Substitutions in a minibinder against HisIE

How does a helical binder hold on to a surface that mixes nonpolar side chains with charges and a glycine-containing loop? It must cover the nonpolar patches while giving any polar group it buries a replacement for the water it displaces. That is the problem posed by this site on the histidine biosynthesis bifunctional protein HisIE.

Target sequence: MSSPRKLTSQDLIKWDADGLVVGVIQDSKTQQVLMVGYFSKDSLKITQDTGFVTFWSRSRKEIWVKGETSGNNFKVVDIHFDCDGDALLILVTPIGPACHTGAVTCFDGQIN

Starting binder, 68 residues: GEEKELKLYAKAFMRIILNYAKGKRENALKAAEELLKMFRKEEKKYPKNEDMQIFKKSLKKLKEKLEQ

Predicted structure:
């Protein structure tokens, strides 16, 4: 099983049929997975340019700056992609709760 | 308090990023200049706050990119 590689160029990303790539947001200090979201080429560029996570909202079909209303944001520490290049791992420092519910992570529920 | 003011600055900065993302370059630049003025006024209250320093540095970098 290969380790995530550091992002050096968008050319290494395998964009899906809609021009998107999925990204996993992980707290760089606690290693906790905070949320999952999608990135377009534009939203990834904005993320890299500003240093703050900016998603593509599939439901709204628009750029979604994490924290644009709440101020609860993800400061980028590093961006990696997986061995196949079809997913991102984005290490962040969260500023505020990650989830709109006020939770630290959006993954606090259990199926089992 | 310090946490409340950090959130106010974070909201302002996220709106600057939103303007940048929407191609509203002049609006983003003007707002970045105003926020930097506010940082200069307030940074003496929280001189060692790392999150505010990160915002300040990130905002200067974005302003520089907007000026290109």
């Amino acid at each position: 099983m290969s380790s995530p590689r550091k992002l050096t160029s968008q050319d290494l990303i395998k964009w899906d049929a809609d021009g998107l790539v999925v990204g996993v947001i992980q707290d760089s200090k606690t290693q906790q997975v905070l949320m999952v979201g999608y990135f377009s080429k534009d939203s990834l560029k904005i993320t890299q340019d500003t240093g703050f996570v900016t998603f593509w909202s599939r439901s709204r079909k628009e750029i979604w700056v994490k924290g644009e209303t709440s101020g609860n944001n993800f400061k980028v520490v590093d961006i990696h992609f997986d061995c196949d290049g079809d997913a991102l791992l984005i290490l962040v420092t969260p500023i505020g709760p990650a989830c709109h519910t006020g939770a630290v992570t959006c993954f606090d529920g259990q199926i089992n | 308090g310090e946490e409340k003011e950090l959130k106010l600055y974070a909201k302002a900065f996220m709106r600057i990023i939103l303007n940048y993302a929407k191609g509203k370059r002049e609006n983003a630049l003007k707002a970045a200049e105003e926020l930097l003025k506010m940082f200069r006024k307030e940074e003496k209250k929280y001189p060692k706050n790392e999150d505010m320093q990160i915002f300040k540095k990130s905002l200067k970098k974005l302003k520089e990119k907007l000026e290109q």

On the target, Phe52, Val65 and Ile95 offer nonpolar surface. Beside them lie a helix carrying Ile46, Asp49 and Thr50, and a loop running from Lys66 to Asn72. The binder meets the site with its first and third helices. Each mutant is made from the working design, the best so far, and compared with it. All structures and effects described here come from computation, and none has been measured by experiment.

Mutant 1. K11I replaces a lysine in the binder's first helix that lies against Ser70 of the target loop. In the modelling, the substitution appears to boost binding. Ile11 keeps the Ser70 contact and also reaches the target's Thr69. A branched hydrocarbon probably covers this stretch of loop better than a flexible, charged chain does. K11I enters the working design.

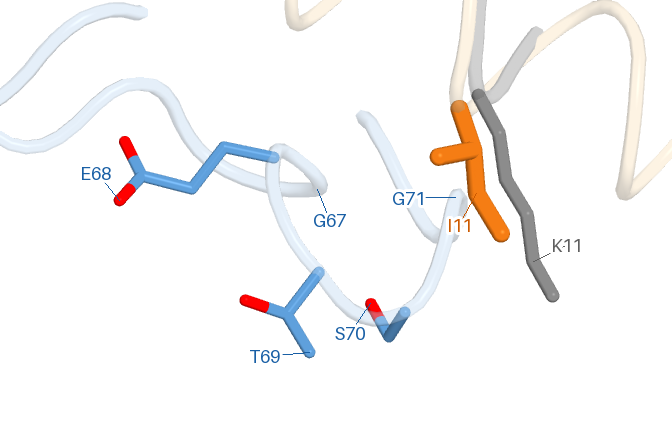
K11I beside target residues Thr69 and Ser70, with the old side chain in gray, the new one in orange and the target's residues in blue. Dashes in these pictures mark polar contacts in a single prediction; the text counts only contacts that most of the models share.

Mutant 2. K61R changes a third-helix lysine that has no consistent contact with the target. The mutant is predicted to associate about as readily as the working design. Arg61 comes near the like charge of the target's Lys75, and exchanging one cation for another seems to achieve little here. The substitution is not kept.

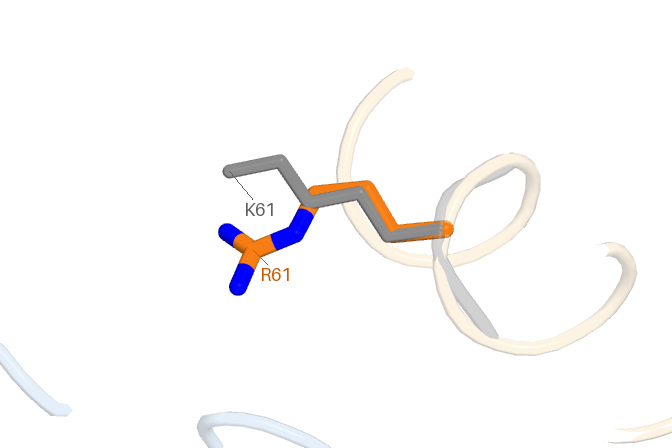
K61R in close-up, with no target residue near enough to be drawn.

Mutant 3. F13P+K65L alters both binding helices. Phe13 rests on the target's Phe52, while Lys65 lies along the target's Asp49 and forms a salt bridge with it. With both applied, predicted binding is greatly reduced, and no reliable bound structure emerges. Proline removes an aromatic ring and tends to disrupt a helix, which makes it a natural suspect, but this pair alone cannot assign the blame.

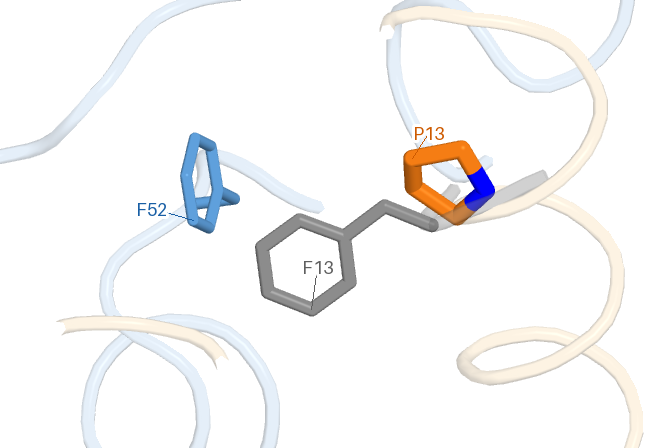
F13P, overlaid on the earlier design's pose, beside the target's Phe52.

Mutant 4. A10Q enlarges a first-helix alanine that sits against Gly71 of the target loop. The modelled grip on the target is looser than before. Gln10 only grazes the target's Gly71 and Ile95. Although the binder's Lys7 gains a hydrogen bond to Asn72, its Met14, Asp51 and Phe55 lose contact with the target's Glu68, Ile95 and Phe52, respectively. The longer side chain may wedge the two surfaces apart.

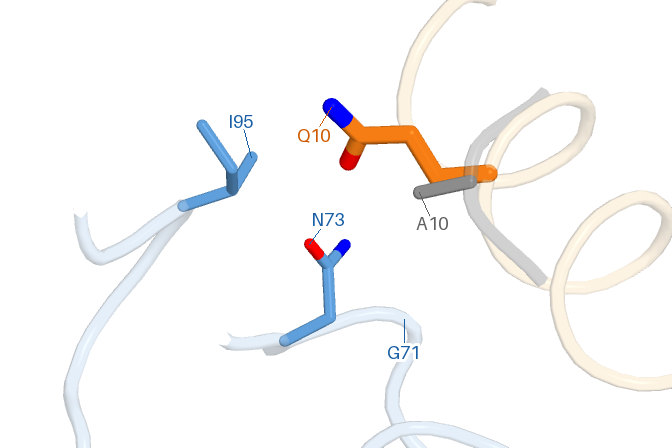
A10Q near target residues Gly71, Asn73 and Ile95.

Mutant 5. D51E+K65L lengthens the third-helix aspartate that touches the target's Ile95 and replaces the lysine paired with the target's Asp49. The binder is expected to roughly match the working design in affinity. Glu51 still touches Ile95, and Leu65 lies against Asp49 without a salt bridge. Unless the two effects cancel, that bridge is dispensable, which also points toward proline as the trouble in mutant 3. Neither substitution is kept.

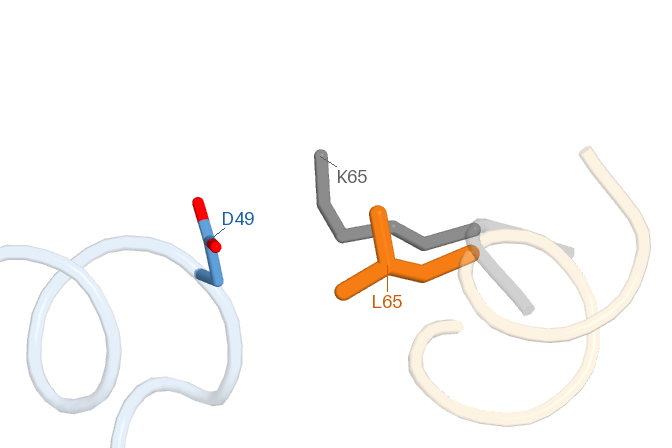
K65L beside the target's Asp49.

Mutant 6. F13S puts a small hydroxyl side chain in place of the binder ring that rests on the target's Phe52. This appears to compromise predicted binding severely, and the binder finds no dependable position on the target. Serine does not disrupt a helix as proline does, so the loss of nonpolar bulk is probably damaging in itself.

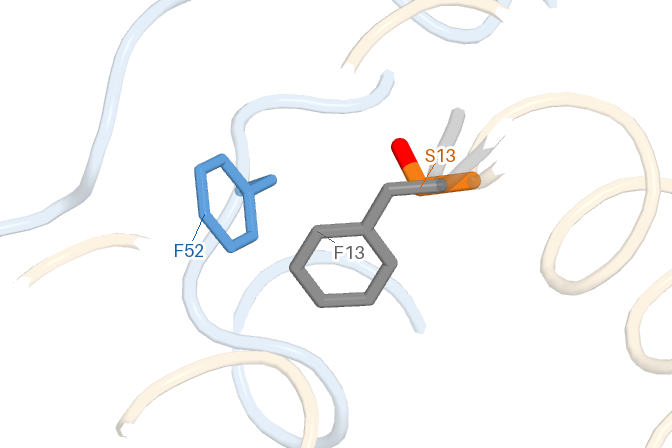
F13S, overlaid on the earlier design's pose, beside the target's Phe52.

Mutant 7. Y20T shortens a first-helix tyrosine that covers the target's Ile46, Asp49 and Thr50 and hydrogen bonds to Asp49. The mutant is predicted to associate far less readily than the working design, with no convincing complex. Threonine also has a hydroxyl, but presumably holds it too close to the backbone to reach Asp49, and it lacks a ring to lay across the target helix.

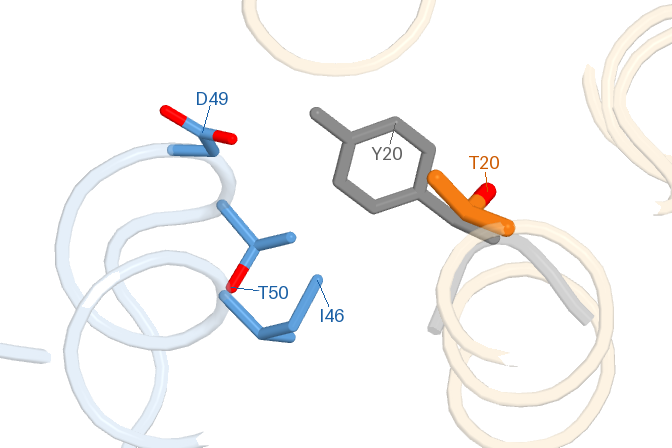
Y20T, overlaid on the earlier design's pose, with target residues Ile46, Asp49 and Thr50.

Mutant 8. L18Y brings an aromatic ring to a first-helix position where leucine touches the target's Val65. With it applied, computed binding is reduced. Tyr18 still meets Val65, but the binder's Arg15 loses a hydrogen bond to the backbone of the target's Glu68. The larger ring finds no new partner and may disturb the fit against the neighboring loop.

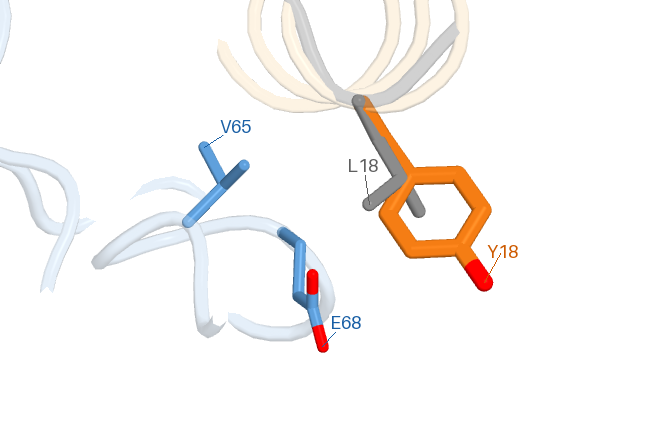
L18Y near target residues Val65 and Glu68.

Mutant 9. K7E reverses the charge of a first-helix lysine that, in the working design, only brushes the target's Ser70, Gly71 and Asn72. The predicted grip is looser than before. Glu7 retains just a faint contact with Ser70. Such light contacts explain little, though glutamate cannot donate the hydrogen bond to Asn72 that lysine makes in some of the models.

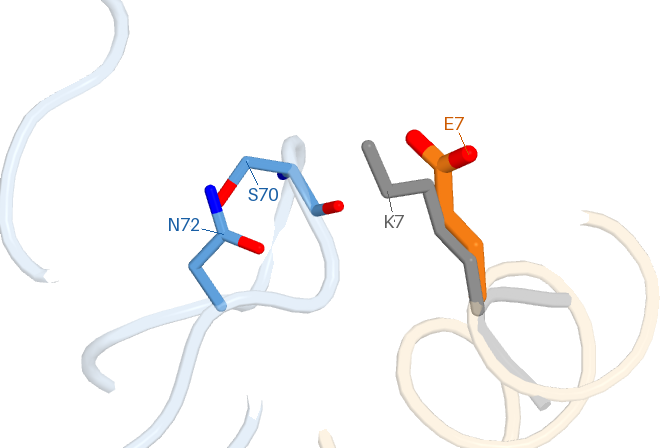
K7E near target residues Ser70 and Asn72.

Mutant 10. D51V+K61R combines two third-helix substitutions: Asp51 touches the target's Ile95, whereas Lys61 has no regular partner. The binder is expected to gain affinity over the working design. Val51 sits against Ile95 and Arg61 grazes the target's Asp49, while the binder's Phe55 loses contact with the target's Asn73. Since K61R alone was about neutral, valine is the likelier source of the gain, plausibly because hydrocarbon suits Ile95 better than a carboxylate does. Both substitutions are carried forward.

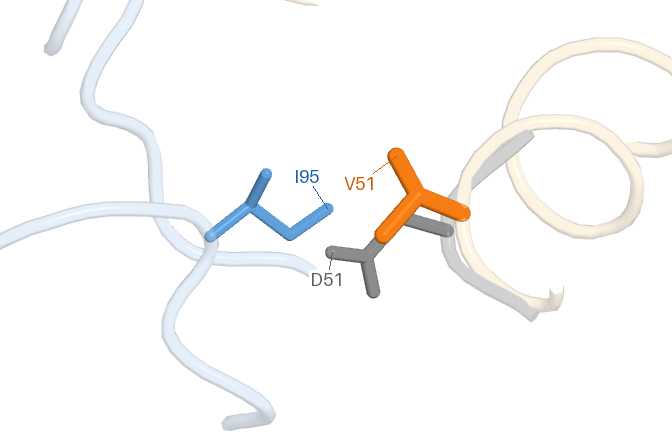
D51V beside the target's Ile95.

Mutant 11. A10L places a large nonpolar side chain where the binder's alanine meets the target's Gly71. In the modelling, this appears to compromise binding heavily. Leu10 still touches Gly71, but the binder's Val51 parts from the target's Ile95, and its Leu62 from Thr50. Polar glutamine and nonpolar leucine both unsettle third-helix contacts from this position, suggesting that size is the problem.

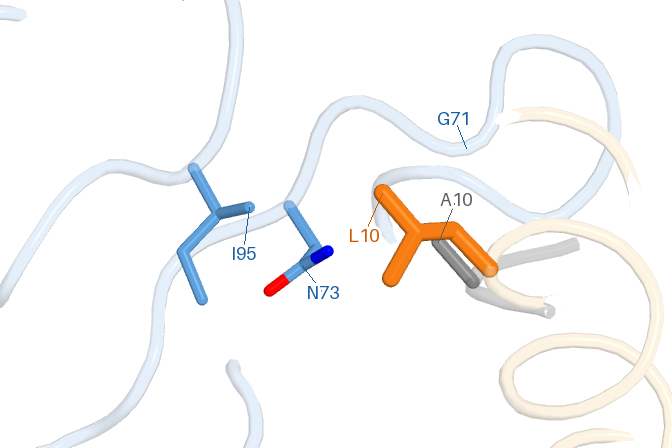
A10L near target residues Gly71, Asn73 and Ile95.

Mutant 12. S58T adds a methyl group to a third-helix serine that touches the target's Phe52. The mutant is predicted to associate less readily than the working design. Thr58 keeps that contact, but the binder's first helix rearranges its hold: Ile17 loses the target's Phe52, and Met14 loses Val65 and Glu68, while Leu18 picks up Glu68. Even a small branch here may shift how the helices sit around Phe52.

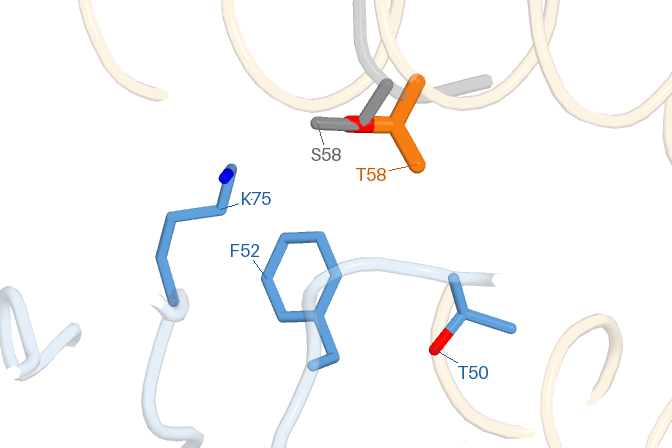
S58T with target residues Thr50, Phe52 and Lys75.

Mutant 13. F13L+S58Y shrinks one binder residue and enlarges another, both in contact with the target's Phe52. With the pair applied, modelled binding is reduced. Leu13 stays on Phe52, and Tyr58 spreads across the target's Gly51, Phe52 and Lys75, so touching more residues does not guarantee a better fit. The effects cannot be separated, but leucine at least permits a bound structure, which serine at position 13 did not.

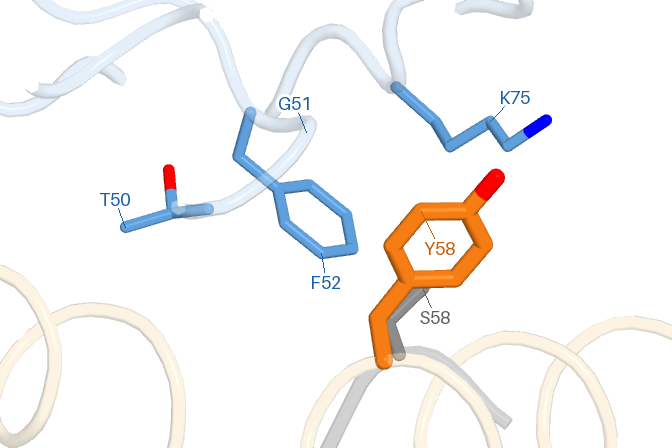
S58Y with target residues Thr50, Gly51, Phe52 and Lys75.

Mutant 14. I17L+S58F changes the first-helix isoleucine that spans the target's Thr50, Phe52 and Val65, along with the serine next to Phe52. The predicted grip is far looser than before, and no trustworthy binding arrangement is found. Moving the branch at position 17 could spoil a close fit, and a ring at position 58 could crowd Phe52. Either or both may be responsible.

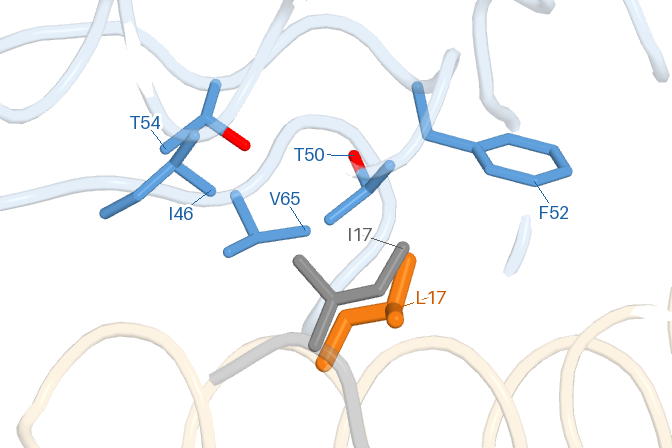
I17L among target residues Ile46, Thr50, Phe52, Thr54 and Val65.

Mutant 15. Y20K offers a positive charge in place of the binder tyrosine that lies over the target's Ile46, Asp49 and Thr50 and hydrogen bonds to Asp49. A large loss in affinity is expected, and the model settles on no credible complex. Lysine could in principle pair with Asp49, but, like threonine, it cannot reproduce the broad ring. That shared deficit suggests the flat packing surface matters.

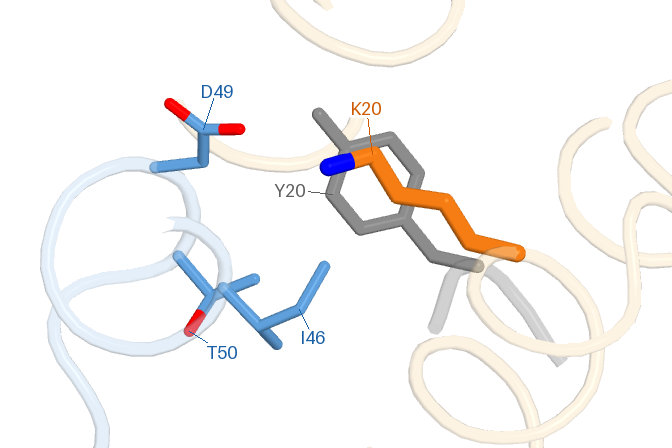
Y20K, overlaid on the earlier design's pose, with target residues Ile46, Asp49 and Thr50.

Mutant 16. A21K puts a long, charged chain where a first-helix alanine touches the target's Ile46. This appears to compromise computed binding severely, leaving the binder's placement uncertain. Alanine probably fills a tight, largely nonpolar space, where lysine would struggle both to fit and to keep its charge in water.

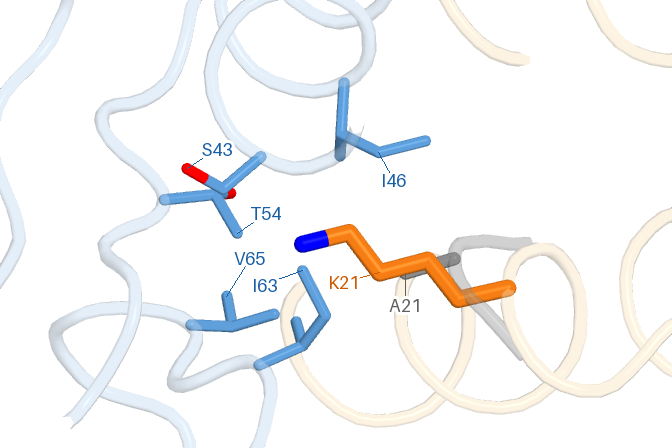
A21K, overlaid on the earlier design's pose, with target residues Ser43, Ile46, Thr54, Ile63 and Val65.

Mutant 17. K65N shortens the third-helix lysine, which in the current working design lies against the target's Asp49 without a salt bridge. The mutant is predicted to associate far less readily. Asn65 hardly reaches Asp49, and the binder's Leu62 loses the target's Thr50. Leucine seemed acceptable here in mutant 5, so the position may need hydrocarbon surface and good helix propensity more than charge, and asparagine is poor in both.

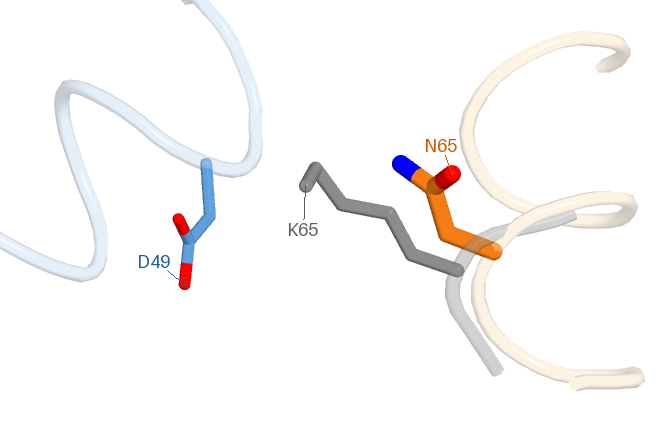
K65N beside the target's Asp49.

Mutant 18. I17V removes a single carbon from the binder isoleucine that touches the target's Thr50, Phe52 and Val65. With it applied, predicted binding is greatly reduced. Val17 keeps Thr50 and Val65 but no longer reaches Phe52. The binder's Ile11 also loses the target's Thr69, and its Met14 loses Val65 and Glu68. New contacts, from binder Leu18 to target Glu68 and a salt bridge from binder Glu50 to target Lys29, do not compensate. Isoleucine's full reach seems to hold the first helix in place.

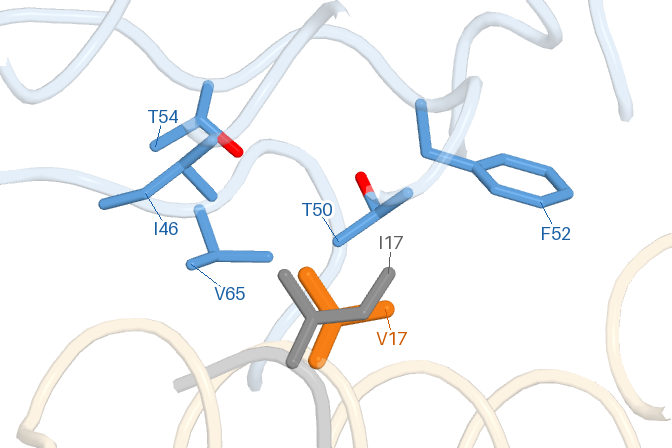
I17V among target residues Ile46, Thr50, Phe52, Thr54 and Val65.

Mutant 19. F55Y adds a hydroxyl to the third-helix ring that lies against the target's Phe52 and Ile95. The modelled grip is tighter than before. Tyr55 preserves both contacts and forms a hydrogen bond to the target's Asn73. The gain probably comes from supplying a polar partner without giving up any nonpolar packing. F55Y joins the working design.

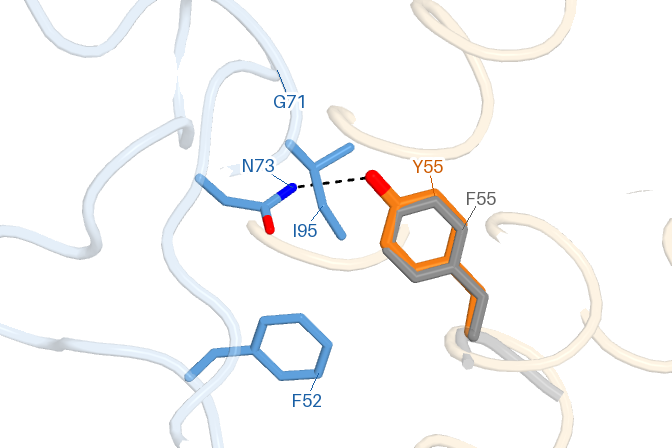
F55Y with target residues Phe52, Gly71, Asn73 and Ile95.

The best design overall is mutant 19, which carries K11I+D51V+F55Y+K61R. It is predicted to bind far better than the starting design, and its interface is modelled with confidence.

Final sequence: GEEKELKLYAIAFMRIILNYAKGKRENALKAAEELLKMFRKEEKKYPKNEVMQIYKKSLKRLKEKLEQ

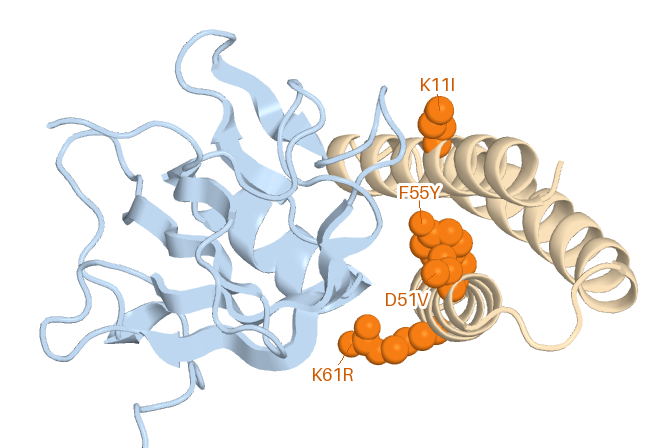
The whole final complex, with the target in pale blue, the binder in pale orange and the side chains that differ from the start as orange spheres.

For this target, the predictions favor a closely fitted nonpolar cluster around its Phe52, built from the binder's Phe13, Met14, Ile17 and Tyr55. Position 13 wants nonpolar bulk, position 17 does best with isoleucine, and position 55 benefits from a ring whose hydroxyl reaches the target's Asn73. Met14 also spans the target's Val65 and loop, though it was never substituted. Against the target helix, the binder does best with tyrosine at position 20, covering Ile46 and Thr50 and hydrogen bonding to Asp49, and with a hydrocarbon-rich side chain at position 65.

Around this cluster, the models favor isoleucine at binder position 11 against the target's Thr69 and Ser70, leucine at 18 against Val65, and probably valine at 51 against Ile95. Binder positions 10, 21 and 58 do best left small, as alanine, alanine and serine, while lysine and arginine seem interchangeable at 61. The changes to avoid are enlarging those small residues, trimming Phe13, Ile17 or Tyr20, and introducing tyrosine at 18, glutamate at 7 or asparagine at 65.